Designing a nanobody against YunG

A phenylalanine near the C-terminus of YunG, a Bacillus protein, offers a binder a broad aromatic surface. It belongs to a mostly helical site that also presents a glutamate, several lysines and backbone groups available for hydrogen bonding. The binder here is a 124-residue nanobody, numbered sequentially along its chain.

Target sequence, possibly one domain of the protein: MDNVKKKQIYDMLIKSWSIETSLKWTSENPAKGQCGVTALVVQEIYGGKIKKMKVGEVWHFYNFIGGQRVDFTETQFNEKLKYMGVESNREEAFADTAEKQYGILKEKITKELKLSFDS

Starting nanobody: QVQLVESGGGLVQAGGSLRLSCAASGRTSGFNQMGWFRQAPGKEREFVAAISLIDGSTYYADSVKGRFTISRDNAKNTVYLQMNSLKPEDTAVYYCAASIYAIIMTSPSDYDYWGQGTQVTVSS

Modelled complex:
Amino acid sequence: MDNVKKKQIYDMLIKSWSIETSLKWTSENPAKGQCGVTALVVQEIYGGKIKKMKVGEVWHFYNFIGGQRVDFTETQFNEKLKYMGVESNREEAFADTAEKQYGILKEKITKELKLSFDS
Amino acid sequence: QVQLVESGGGLVQAGGSLRLSCAASGRTSGFNQMGWFRQAPGKEREFVAAISLIDGSTYYADSVKGRFTISRDNAKNTVYLQMNSLKPEDTAVYYCAASIYAIIMTSPSDYDYWGQGTQVTVSS
Repeated sequence: MDNVKKKQIYDMLIKSWSIETSLKWTSENPAKGQCGVTALVVQEIYGGKIKKMKVGEVWHFYNFIGGQRVDFTETQFNEKLKYMGVESNREEAFADTAEKQYGILKEKITKELKLSFDS
Repeated sequence: QVQLVESGGGLVQAGGSLRLSCAASGRTSGFNQMGWFRQAPGKEREFVAAISLIDGSTYYADSVKGRFTISRDNAKNTVYLQMNSLKPEDTAVYYCAASIYAIIMTSPSDYDYWGQGTQVTVSS
């Protein structure tokens, strides 16, 4: 996944992340608490693997696509992460997110993608 | 706007071969898999094969494994279905479909764009 595509996806995520997709959302930190829901939606659309790592006392979920780390929610953290992630899966990421939050993000991202197809 | 156009259907004897093509046009950069479905008279539309446009992985219905091969041509935005060892029960209208999802989907409801279909008839 090249940097142009990553920026396009991130721009859609920024538009779509809200209090409805994470109770920790703020305008100053829109990615806060979005890692599980984002990893799930990104994997569903773009494939690849889900990975996880500990950040403090909680699991942080992100994507691994085409042999590359893809972490759209790393911007929620004040410091650069030292990635020491392990394999994860959709079941573990779902356990870290509410089904309603996932459904809302999926719907918003899917709508944005279909609009760009039809334009 | 995305358009899918199938070609290559026709009449063939049992044991024969056909190659279907699906040409995609329009804003094709946003869909991440293409697949083939078929529908025989009086039956539900059923999954045949799919290919991820992200990593090239392929999936086949059990009824066609070993006989059918899905492939793609990146230069032409075209997907092919090579059908070998055809049987009368393969007779159907074959539909090309595309999805925004890279994870292989076997349900028609997970595919967003559809071609008009091409008839394949296998005589005994």

All structures and effects on binding described here are computational predictions, not measurements. At the start, the nanobody's V2, R27, F31, I100 and Y113 gather around that phenylalanine, the target's F117. The nanobody's CDR3 also runs along target residues Q43 to Y46, and its D112 pairs with the target's K114. Each round mutates the best design so far and is compared with it.

1. What does F31W, a larger aromatic ring in CDR1, do? It leaves predicted binding about the same. The phenylalanine rests against the target's F117, while the tryptophan finds no lasting contact, which suggests that this ring-to-ring contact contributes little. The starting design stays.

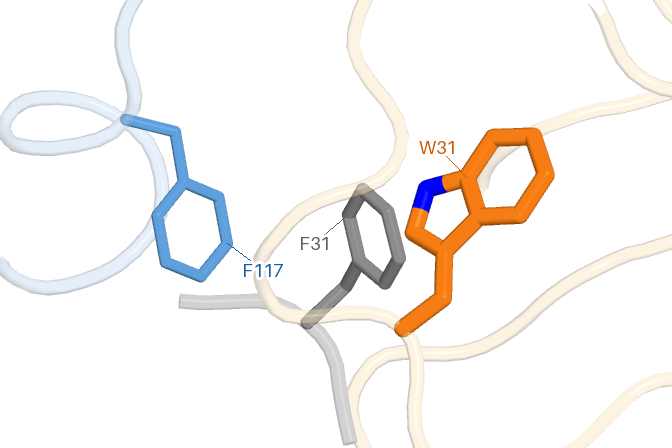
F31W beside the target's F117, with the old side chain in gray, the new one in orange and target residues in blue. Throughout, dashed lines are the polar contacts of just the one model drawn; the text goes by what most predictions agree on, which may be fewer bonds.

2. How do S29L and G30L fare together in CDR1? The pair comes out behind in the prediction and is dropped. Originally S29 has no consistent contact and G30 only grazes the target's F117; with the leucines, the nanobody cannot be placed reliably. Crowding or the loss of glycine's flexibility could be responsible, but neither mutation is tested alone.

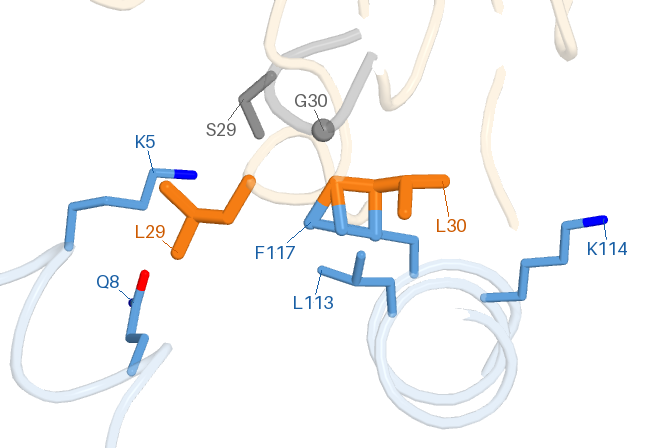
S29L and G30L with target residues K5, Q8, L113, K114 and F117.

3. What happens when I103V shortens a CDR3 side chain? The prediction is essentially unchanged, so isoleucine stays. It lies against the target's Q43 and E44, whereas valine only brushes E44 through G47. The pose shifts too: CDR1 gains hydrogen bonds to the target's K5, while the nanobody's N32 and A102 lose theirs to the backbone of I45 and E44, respectively. These gains and losses may cancel.

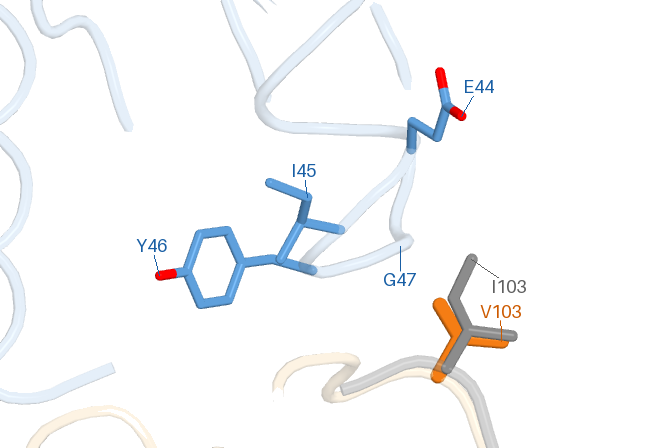
I103V with target residues E44, I45, Y46 and G47, the old binder laid onto the new pose.

4. What comes of D112Y, near the end of CDR3? The mutant is a poorer predicted binder and is set aside. Aspartate forms a salt bridge with the target's K114, and with tyrosine no dependable pose emerges. Tyrosine cannot supply that charge, but without a pose the cause remains uncertain.

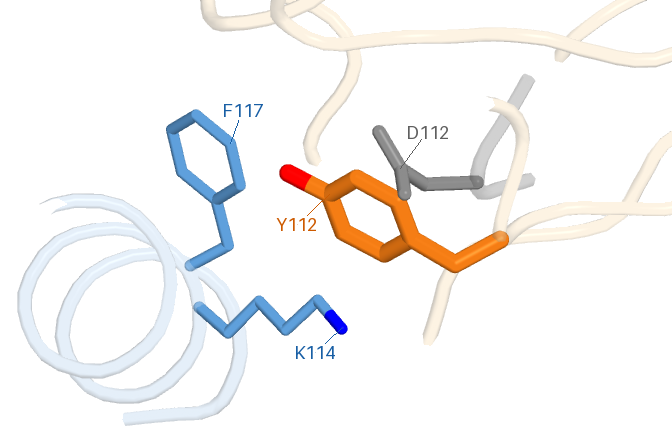
D112Y with the target's K114 and F117.

5. How does the complex respond to Y101F and I103M in CDR3? Together they are predicted to stabilize it, and both are carried forward. Phenylalanine keeps the tyrosine's contacts with the target's E44, I45 and K106. Methionine lies along E44, reaches R90 and makes a backbone-to-backbone hydrogen bond with E44. Elsewhere, the nanobody's R27 and Y113 lose hydrogen bonds to the target's S116 and D118, respectively. A flexible side chain at 103 may let the loop settle closer, but the credit cannot be divided between the mutations.

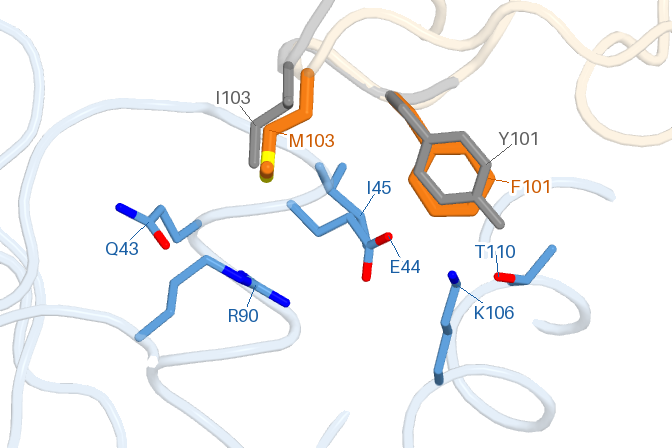
Y101F and I103M with target residues Q43, E44, I45, R90, K106 and T110.

6. What is the effect of Y113V, which trades a CDR3 ring for a small branched side chain? It comes out ahead in the prediction and joins the best design so far. By now the tyrosine only skims the target's K114, F117 and D118. Valine has no persistent contact in this round, and the nanobody's R27 loses a hydrogen bond to the backbone of the target's S119. The contacts do not explain the gain.

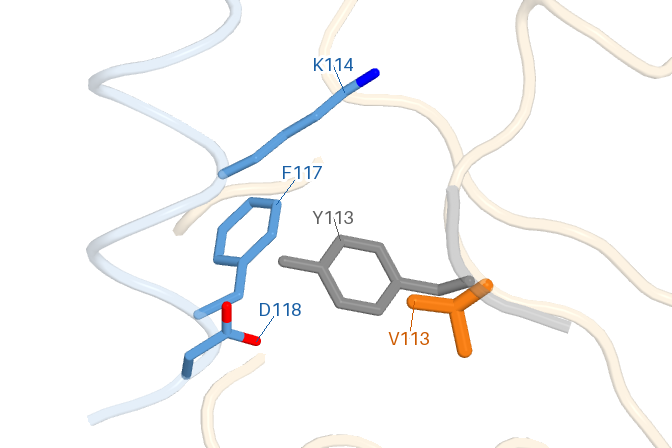
Y113V with the target's K114, F117 and D118.

7. What follows when M105K puts a positive charge in CDR3? The result is a far better predicted binder, and the lysine is kept. Methionine at this stage has no regular partner, while lysine lies against the target's E44 and forms a salt bridge with it. That pairing probably outweighs both the nearby like charge of the target's K106 and a lost contact between the nanobody's M103 and the target's Q43.

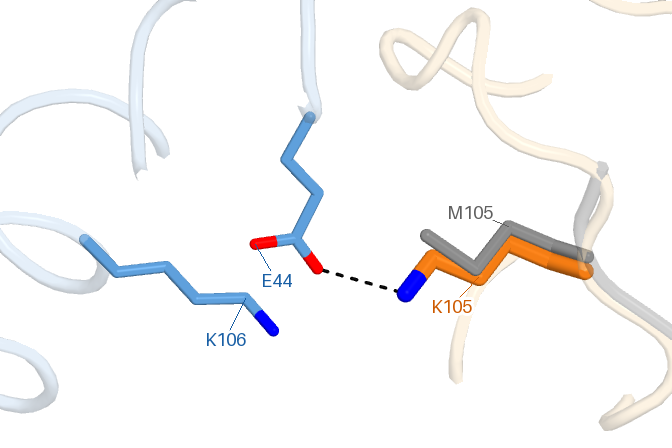
M105K with the target's E44 and K106.

8. How does D112W fare in this updated design? Predicted binding holds about level, and aspartate is retained. Tryptophan gives up the salt bridge to the target's K114 and the contact with F117, spreading instead over T110, L113 and K114. The nanobody's I100 also loses touch with F117. The new nonpolar contact may roughly repay these losses.

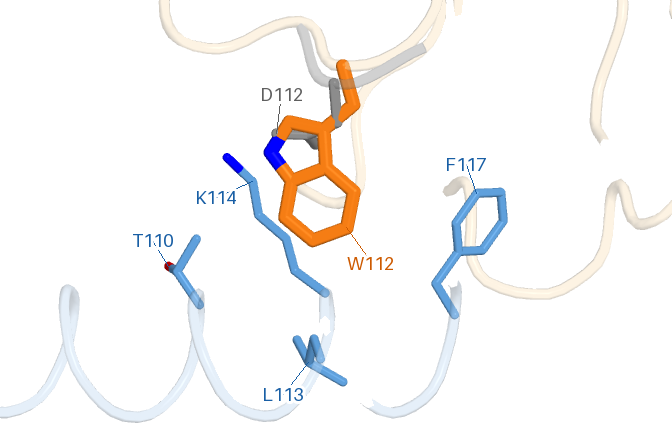
D112W with target residues T110, L113, K114 and F117.

9. And D112L, with a side chain closer to aspartate in size? It makes no clear difference to the prediction and is not adopted. Leucine touches the target's K114 and F117 as aspartate does, without the salt bridge. The charge therefore seems dispensable in this design. Tyrosine was tried in the starting design, so its poorer result could reflect either that background or the side chain itself.

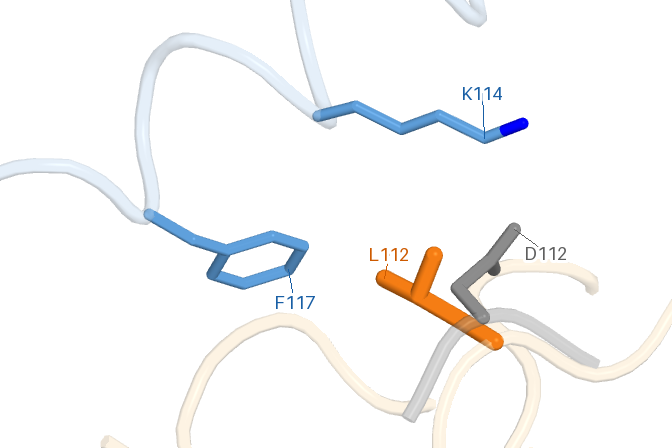
D112L with the target's K114 and F117.

10. What does R27S change in CDR1? Very little in predicted binding, and arginine stays. Having lost its earlier hydrogen bonds, the arginine makes only glancing contact with the target's S116 and S119, and serine has no stable contact. There seems to be little left to lose here.

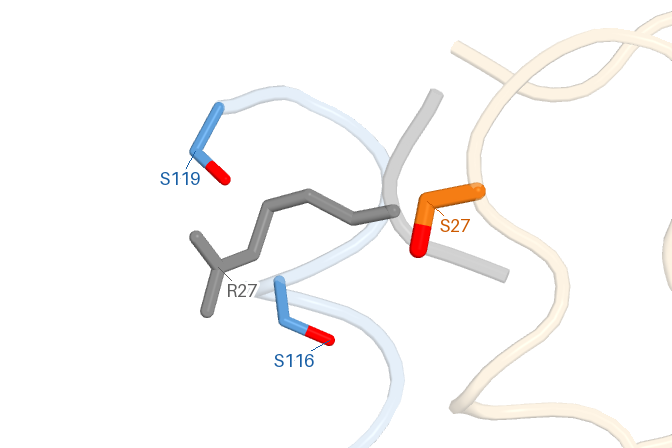
R27S with the target's S116 and S119.

11. How does M103T, a short polar replacement, compare? It is predicted to destabilize the complex and is discarded. Threonine stays against the target's E44, keeps the backbone hydrogen bond and adds another to the E44 backbone, but it does not reach R90. Since the similarly sized valine matched isoleucine earlier, length may not be the whole story. This spot may prefer a nonpolar side chain even to an extra hydrogen bond.

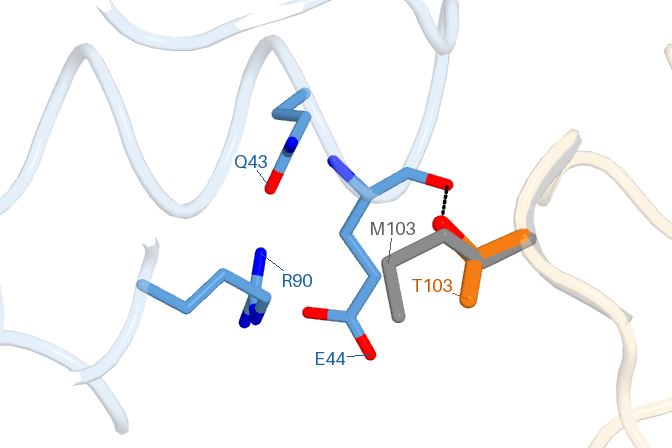
M103T with the target's Q43, E44 and R90.

12. What happens with F101H, which exchanges one ring for another? The design falls far behind in the prediction, so phenylalanine remains. Its ring sits against the target's E44, I45 and K106, whereas the histidine mutant has no trustworthy placement. Tyrosine and phenylalanine both occupy this spot, suggesting that it needs a six-membered carbon ring's nonpolar face, which the smaller, more polar imidazole lacks.

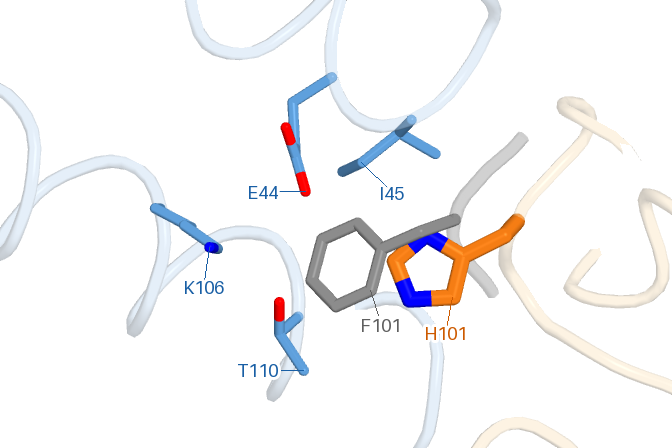
F101H with target residues E44, I45, K106 and T110.

13. Where does M103L leave the design? About where it was in the prediction, and methionine is kept. Leucine preserves the backbone hydrogen bond to the target's E44 and the contacts with E44 and R90, and also touches Q43. A nonpolar side chain with enough reach appears to serve, with or without sulfur.

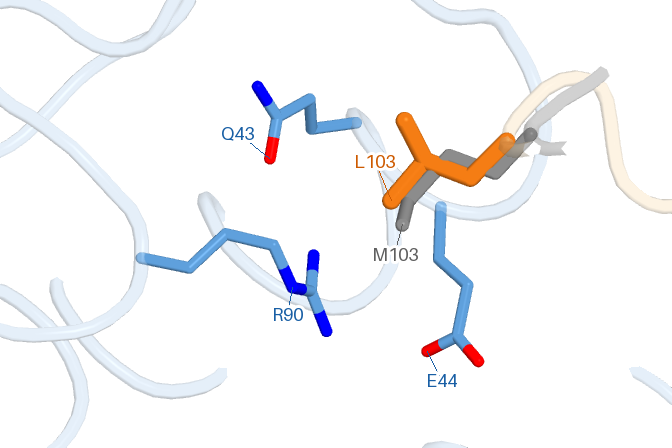
M103L with the target's Q43, E44 and R90.

14. What results from F31A, which removes the CDR1 ring? The mutant is neither a better nor a poorer predicted binder, and it is not carried forward. Alanine still touches the target's F117. Together with the tryptophan result, this suggests that side-chain size matters little at position 31.

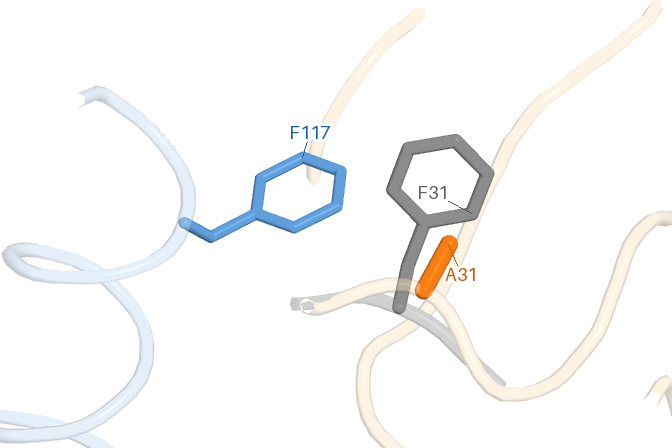
F31A with the target's F117.

15. How does A102M, a longer side chain within CDR3, turn out? It is predicted to destabilize the complex greatly, and alanine stays. Both residues hydrogen-bond through their backbone to the target's E44 and I45 and rest against Y46. The mutant even gains a backbone hydrogen bond between the nanobody's Q1 and the target's F117. The contacts do not account for the drop, though a long side chain might strain such a close approach.

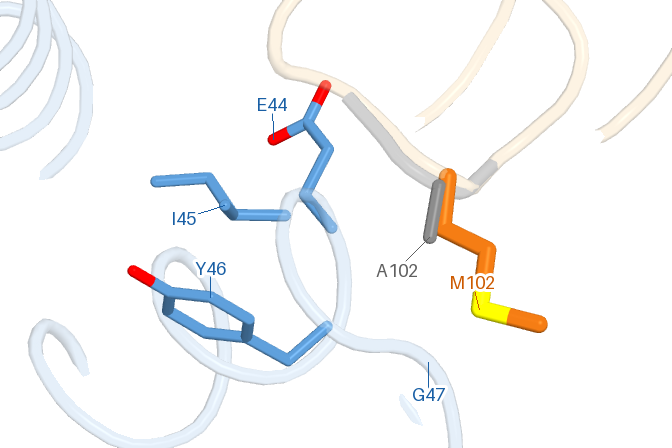
A102M with target residues E44, I45, Y46 and G47.

The best design overall comes from round 7 and carries Y101F, I103M, Y113V and M105K. It is a far better predicted binder than the start, with a confidently modelled interface.

Final nanobody: QVQLVESGGGLVQAGGSLRLSCAASGRTSGFNQMGWFRQAPGKEREFVAAISLIDGSTYYADSVKGRFTISRDNAKNTVYLQMNSLKPEDTAVYYCAASIFAMIKTSPSDYDVWGQGTQVTVSS

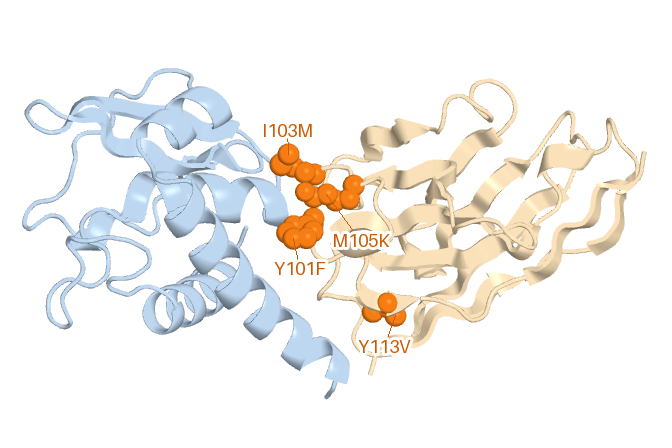
The final complex, with the target in pale blue, the binder in pale orange and side chains that differ from the start as orange spheres.

The predictions favor a binder whose CDR3 closely follows the target's E44, I45 and Y46. That means a largely nonpolar aromatic ring at nanobody position 101, a small residue at 102, a nonpolar side chain such as methionine or leucine at 103, and lysine at 105 to pair with E44. The backbones of 102 and 103 hydrogen-bond to this stretch, as does the nanobody's N32.

The target's F117 forms a second patch, met in the final model by the nanobody's V2, F31, I100, D112 and V113. Here the predictions prefer valine to tyrosine at 113 and tolerate the substitutions tried at 27 and 31, as well as leucine or tryptophan at 112. They disfavor histidine at 101 and methionine at 102 most strongly, followed by threonine at 103 and, in the starting design, tyrosine at 112 and paired leucines at 29 and 30.